User: The target is a DUF1971 domain-containing protein from Bradyrhizobium sp.

Target sequence: MNEQSELWQAIPPGLPADVVAYGRTPDFTPQTLPAAFKSAHTTKSGVWGLIRVLEGRLSYHLELPHEGSKLVSAGETAPIPPNIPHRVAFVEGGRFFVEFFKKRNP

Starting nanobody, numbered sequentially: QVQLVESGGGVVQTGDSLMLSCTVSGHILSVLIVGWFRQTPRKQREFVAAIWVAPAKAIYGNSVKGRFTVSRDNAKNMVYLRMNSLKPEDTAVYFCAVDGRLGSELGEAEDYDYWGQGTQVTVSS

Predicted starting complex, target first:
């Protein structure tokens, strides 16, 4: 068993049921990916991201001390939990955006 | 840590143009968004414009749309606000600000992490 298999569980399977969408990034391509996304990067406090891949494939990596990665293909999504450092890289061309979610105010 | 310095403010006449600059230094590779805000003594800080450093997508406040243009020169680590057709109500201290975290609402000043000291723009009638 790989001792790092438990770290792959740090990427949850989906968003919490109690969050709602409120915004998104522009679309990013290999030519327009900000430098900040290529290194350790987080969301604002309490904000979930949802990576939405439109074209191609994206690799999504958790930074230490979390070790995990996921390949996200066109039509697929992956959640970004709050406050977990991560980075992304294009595998073969592509286009994606991140949709933002937070808890609904009462 | 990111540092910001605005420049280019001054006194101009109604109808004039002026270009403000924001020099961004420090941990610049962490920056996602640069915003411009303005403040008068008796009003809340007002959103003017913002730009993603890549893909250089801009958004504008309603009172300046069509008159102001935000742009960036990433090689020089600078962001510009070109202000055309200036009016007396554009008189304010103008601040640039940066945000490096996902999830910001671009028009919300509290979402920006680092701020410049501001530059005064005064538009005479």

Advisor: All structures and binding outcomes here come from computation, not measurement.

User: Is predicted binding better after A54G, P55E, G103V and S104H in the nanobody?

Advisor: No, it's far worse. In the parent, CDR2's Ala54 rests on target Pro34 and Pro55 on target Pro26, Phe28 and Thr32, while the backbone of CDR3's Gly103 hydrogen-bonds to target Tyr22. Ser104 only grazes the target. The mutant cannot be placed reliably, so its contacts are unknown.

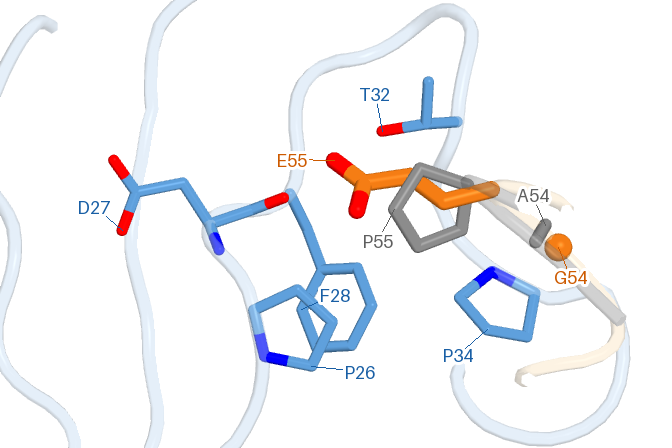
P55E and A54G near target Pro26, Phe28, Thr32 and Pro34, with old side chains gray, new ones orange and target residues blue. Throughout, dashed lines are the polar contacts of just the one model drawn; the text goes by what most predictions agree on, which may be fewer bonds.

User: Should the S30D, G100K, G103S, D111Y mutant bind worse than the parent?

Advisor: Yes, much worse by prediction. Ser103 loses the hydrogen bond to target Tyr22, and Tyr111 gives up a salt bridge with target Lys44, though binder Asp99 and Asp113 now pair with that lysine. Asp30 and Lys100 offer little or no contact. The lost Tyr22 bond may matter.

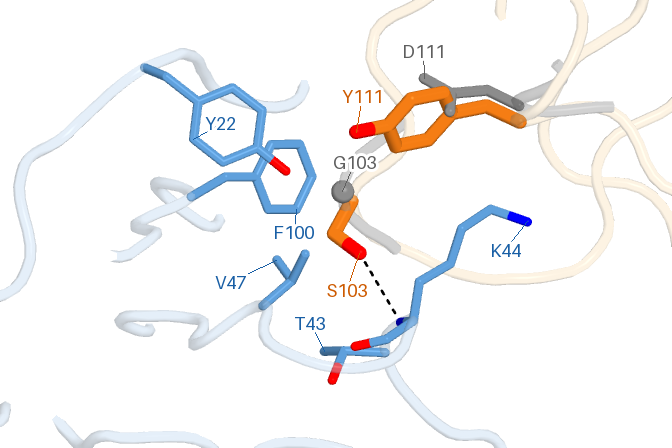
G103S and D111Y beside target Tyr22, Lys44 and Phe100.

User: What affinity change is expected for L32M, A54L, G100Y and D111A?

Advisor: A decrease. CDR1's Leu32 lies against target Pro34, Ala36 and Phe37, and methionine lets go of Pro34. Ala111 cannot form the salt bridge with target Lys44. Leu54 adds contact with target Thr32, apparently too little to compensate, and Tyr100 finds no lasting partner.

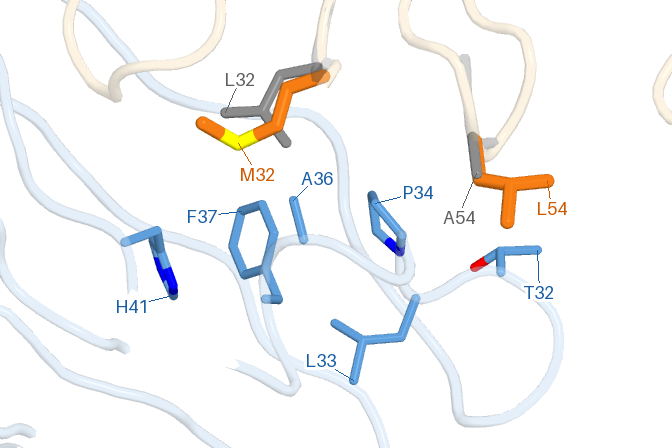
A54L and L32M near target Thr32, Pro34, Ala36 and Phe37.

User: Are L32G, G100L, L102V and D111G harmful or helpful to the complex?

Advisor: Very harmful, the predictions say. The parent's Leu102 nestles among target Phe37, His41, Thr43 and Phe100, making backbone hydrogen bonds with target Thr42 and Lys44. No dependable binding mode emerges for the mutant. Shortening this leucine and stripping Leu32 plausibly removes much of the hydrophobic grip.

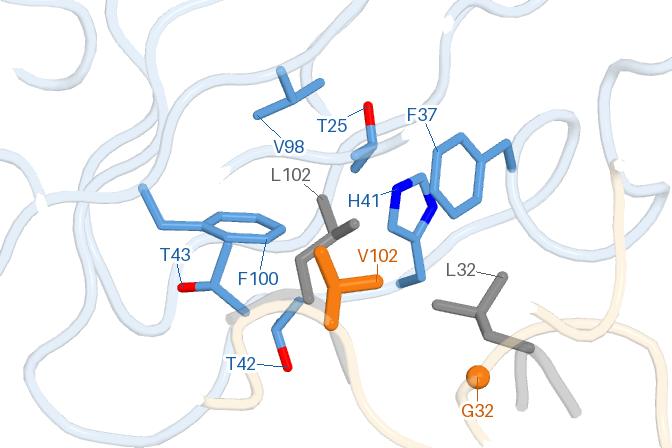
L102V and L32G with target Phe37, His41, Thr43 and Phe100.

User: Is the L29G, L32Y, A54P, L102E mutant predicted to improve on the parent?

Advisor: No, it's a step backward. Gly29 keeps the backbone bond to target Ala36 but loses contact with Ala35, Tyr32 leaves target Ala36, and Pro54 adds target Thr32. Glu102 retains leucine's contacts and gains hydrogen bonds to target His41 and His86. Those may not repay the cost of burying a charge among aromatic rings.

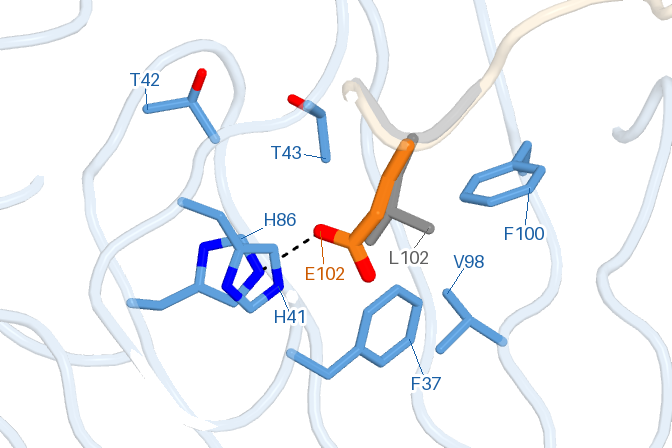
L102E among target Phe37, His41, His86 and Phe100.

User: Are S30N, P55V, G103S and D111E harmful or helpful?

Advisor: Harmful, going by the prediction. Val55 preserves proline's contacts and Asn30 stays peripheral. Ser103 touches target Lys44 but again drops the Tyr22 bond, and binder Leu29 loses its backbone bond to target Ala36. The Lys44 salt bridge passes from binder position 111 to Asp99 and Asp113, so the missing hydrogen bonds seem likelier causes.

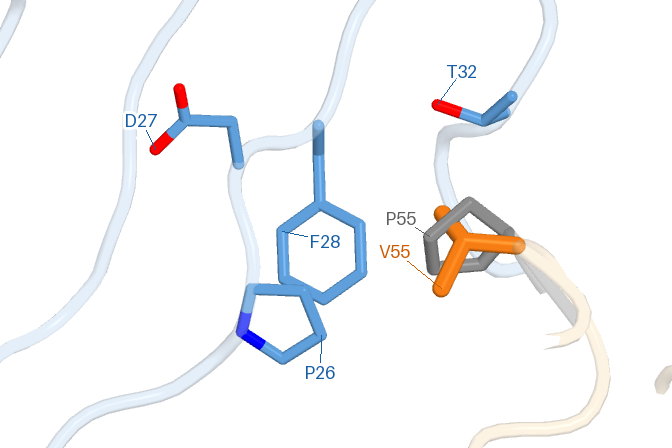
P55V against target Pro26, Phe28 and Thr32.

User: Is modelled binding better after L29V, P55I, L102F and G103D?

Advisor: No, far worse. The nanobody shifts, and Phe102 loses the backbone bonds to target Thr42 and Lys44. Val29 disengages, Ile55 and binder Trp52 leave target Phe28, and binder Leu32 leaves target Ala36 and Phe37. Although Asp103 keeps the bond to target Tyr22 and adds one to Lys44, the displacement seems to cost more.

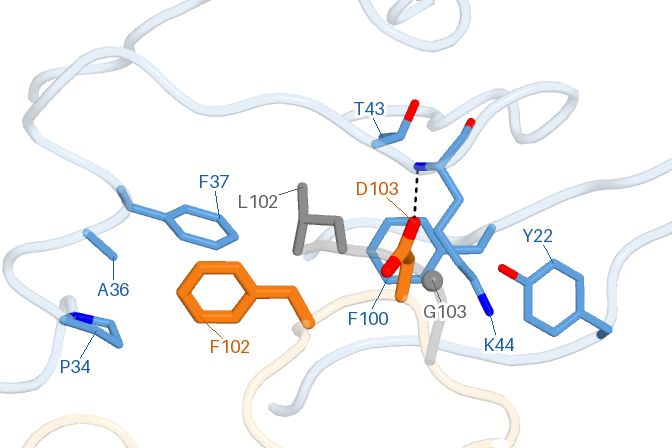
L102F and G103D near target Tyr22, Phe37, Lys44 and Phe100.

User: Should L32G, P55L, L102P and D111W weaken binding?

Advisor: Yes, greatly, by prediction. The mutant's position on the target is too uncertain to read contacts from. Chemically, Gly32 has no side chain to lay on target Phe37, and Pro102 lacks the amide hydrogen that leucine can offer the target's backbone.

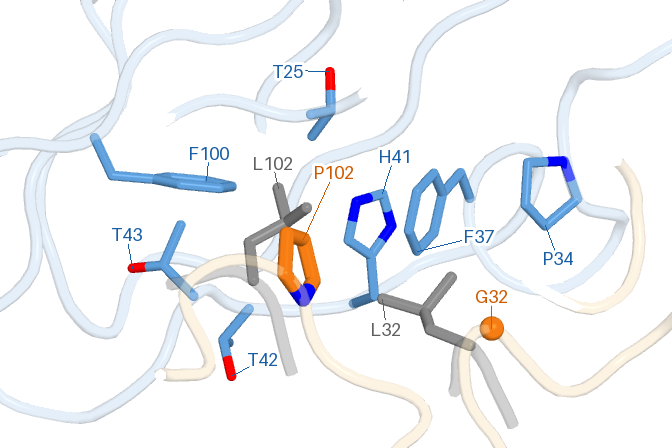
L102P and L32G with target Pro34, Phe37, Thr42 and Thr43.

User: What is the expected affinity change for L29D with A54G?

Advisor: An increase, making this mutant the new parent. Asp29 keeps leucine's contact with target Ala35 and its backbone bond to Ala36. Gly54 leaves target Pro34 and just brushes Thr32, while binder Asp99 takes over the salt bridge to target Lys44 from Asp111. These contacts don't clearly explain the gain, and neither mutation can be credited alone.

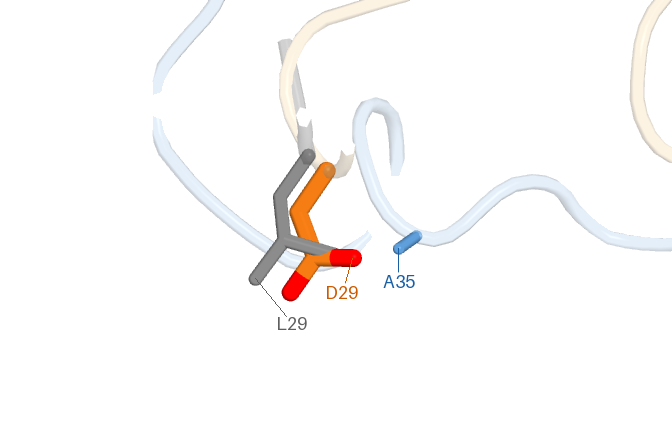
L29D beside target Ala35.

User: Do D29Q, L32Y, W52M and E105W harm or help the complex?

Advisor: They are predicted to harm it badly. The parent's Trp52 covers target Thr25, Pro26 and Phe28, and its Glu105 lies against target Tyr22 and forms a salt bridge with target Lys102. Removing that ring and that charge could both hurt, but the mutant yields no trustworthy arrangement to inspect.

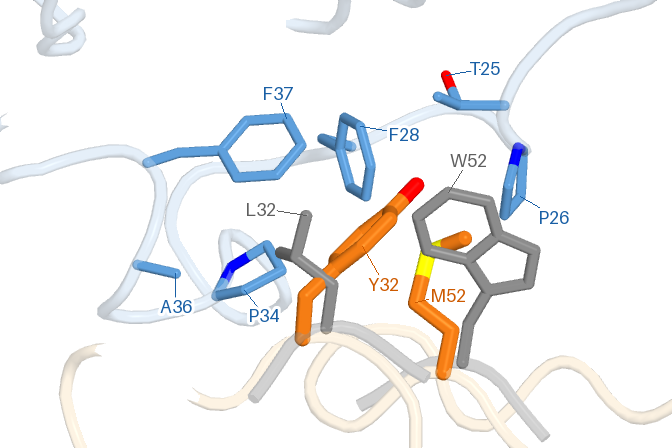
L32Y and W52M near target Thr25, Pro26, Phe28 and Phe37.

User: Are I33V, G100V, R101H and S104I a predicted improvement?

Advisor: Yes, and all of them carry into the new parent. Arg101 hydrogen-bonds to target Thr42, Thr43 and Asn83, whereas His101 simply fits against Thr42, Thr43 and Lys44. Ile104 leans on target Lys44, which serine only skims. Less positive charge and more nonpolar surface beside that lysine may help. Val33 and Val100 make no consistent contact, and binder Leu32 and Trp52 release target Pro34 and Phe28, respectively.

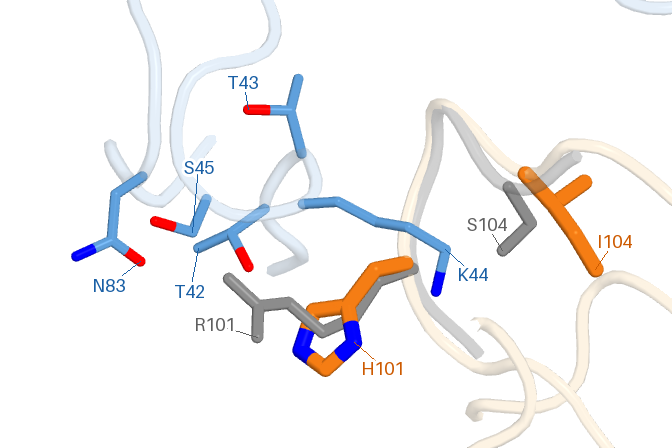
R101H and S104I beside target Thr42, Thr43, Lys44 and Asn83.

User: Are G54A, H101N, I104S and L106S harmful or helpful?

Advisor: Strongly harmful, according to the prediction. Asn101 hydrogen-bonds to target Thr42 but loses Thr43, and Ser104 hardly reaches target Lys44. Ala54 and binder Leu32 regain target Pro34, and Trp52 regains target Phe28, without rescuing the mutant. This suggests the snug fit around Lys44 matters more, though Ser106, away from the target, could act indirectly.

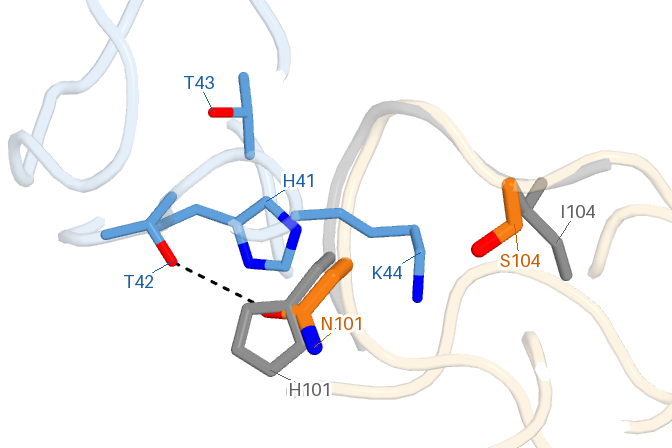
H101N and I104S near target Thr42, Thr43 and Lys44.

User: Is predicted binding better after W52V and K57R?

Advisor: No, much worse. Val52 still reaches target Pro26 but not Thr25, and binder Ile104 comes off target Lys44. Arg57 touches target Pro26 just as lysine does, so losing tryptophan's broad ring is the likelier cause.

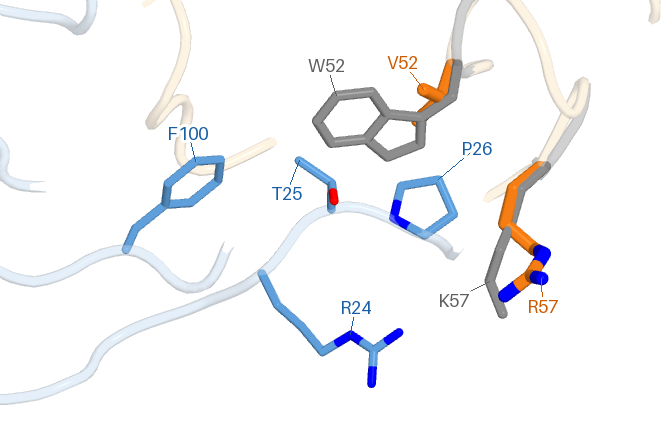
W52V and K57R beside target Thr25 and Pro26.

User: Should the S30R, L32Q, D99F, G103Y mutant bind worse than the parent?

Advisor: Yes, it is expected to bind far worse. Tyr103 trades the bond to target Tyr22 for contact with Lys44, and neighboring binder Leu102 loses its backbone bond to that lysine, suggesting a disturbed loop. Phe99 forfeits its salt bridge, which Asp111 resumes. Gln32 puts a polar group against target Ala36 and Phe37, and Arg30 gains a hydrogen bond to target Ala40's backbone.

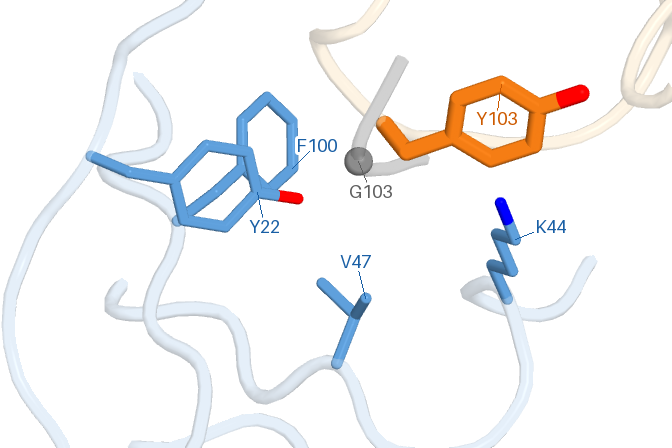
G103Y among target Tyr22, Lys44, Val47 and Phe100.

User: What affinity change is expected for L102N with G103P?

Advisor: A large decrease. Asn102 loses target Phe37 and His41, along with the backbone bonds to Thr42 and Lys44. Pro103 loses the bond to target Tyr22. Both mutations plausibly unseat CDR3, and contacts gained elsewhere, such as binder Ile104 on target Tyr22, don't compensate.

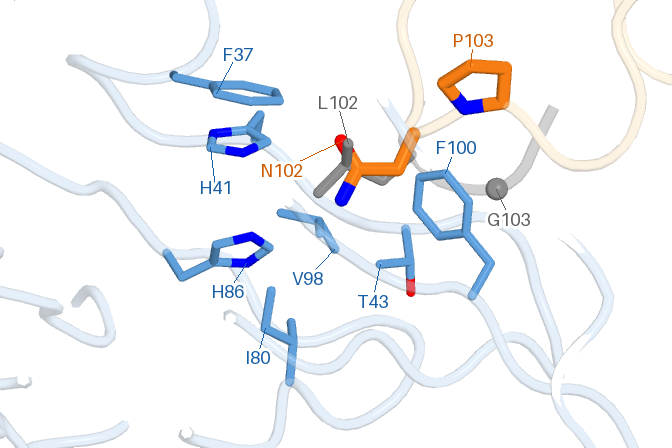
L102N and G103P near target Phe37, His41, Thr43 and Phe100.

User: Are D29W and D111Q harmful or helpful to the complex?

Advisor: Neither; they are predicted to be roughly neutral, and the parent stays. Trp29 loses contact with target Ala35 but keeps the backbone bond to Ala36. Gln111 likewise lies less closely against target Lys44 while its backbone still bonds to it. Both positions may now contribute mainly through their backbones.

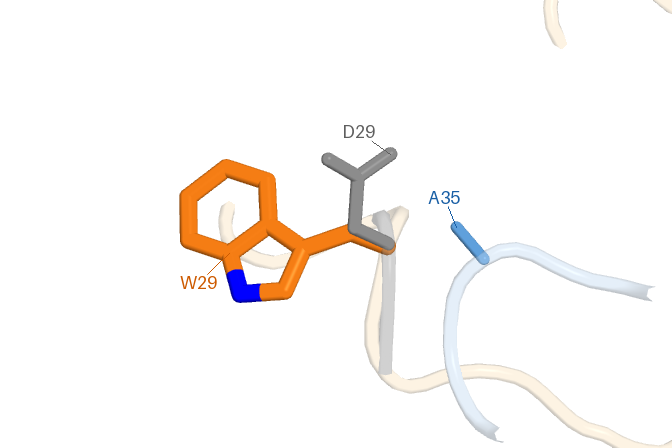
D29W beside target Ala35.

User: Is the L32I, W52L, L102F, I104W mutant a predicted improvement?

Advisor: No, a big step backward. Ile32 keeps leucine's contacts, and Leu52 swaps target Thr25 for Phe28. Phe102 holds its backbone bonds but leaves target His41 for Thr25 and Val98. Trp104 abandons target Lys44 for Arg24, Thr25, Pro26 and Phe100, while binder His101 loses target Thr42 and Thr43. The larger rings may spoil CDR3's fit despite their new contacts.

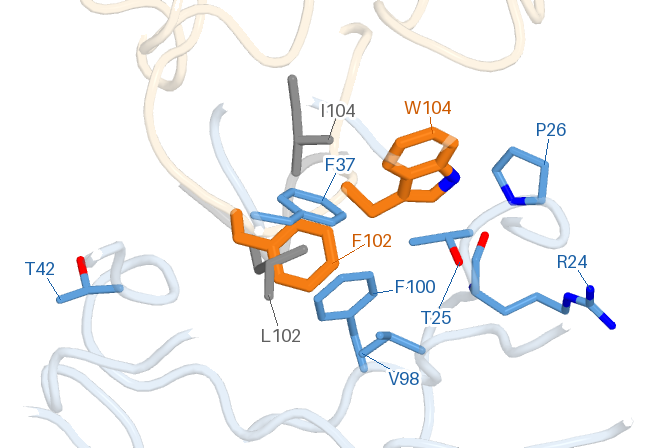
L102F and I104W near target Arg24, Thr25, Pro26, Phe37 and Phe100.

User: Which design comes out best overall?

Advisor: The one carrying L29D, I33V, A54G, G100V, R101H and S104I. It is predicted to bind far better than the start, with a confidently modelled interface.

Its sequence: QVQLVESGGGVVQTGDSLMLSCTVSGHIDSVLVVGWFRQTPRKQREFVAAIWVGPAKAIYGNSVKGRFTVSRDNAKNMVYLRMNSLKPEDTAVYFCAVDVHLGIELGEAEDYDYWGQGTQVTVSS

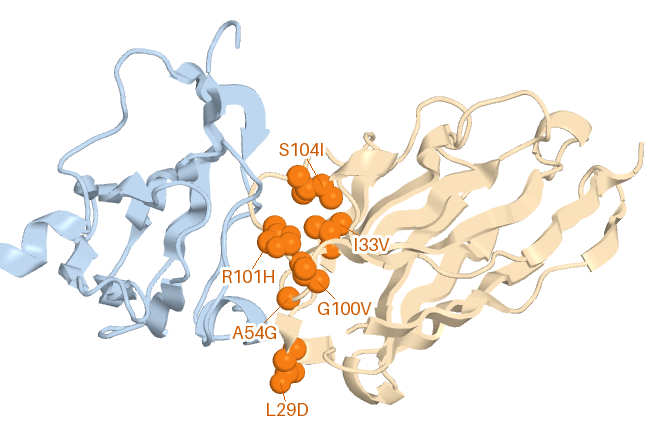
The whole final complex, with the target pale blue, the nanobody pale orange and side chains that differ from the start as orange spheres.

User: What does this target want from a binder?

Advisor: Mutations always come in groups here, so single-position preferences are inferences. In CDR3, the predictions favor leucine at 102, seated among target Phe37, His41, Thr43 and Phe100 and backbone-bonded to Thr42 and Lys44. Beside it they favor glycine at 103, bonding to target Tyr22. Target Lys44 appears to suit a surround of binder His101, Ile104 and an acidic partner, Asp99, while binder Glu105 pairs with target Lys102.

In the other loops, they favor nonpolar cover: Leu32 on target Ala36 and Phe37, Trp52 on target Thr25 and Pro26, and Pro55 on target Pro26, Phe28 and Thr32. Binder positions 29 and 111 look more tolerant when their backbone bonds survive.

The predictions disfavor shrinking Trp52, adding a side chain at binder 103, or replacing Leu102 with something smaller, polar or aromatic. Every mutant that changes binder Leu32 or Pro55 also fares worse. Extra contacts are not favored when they come at the expense of CDR3's fit along target Thr42 to Lys44.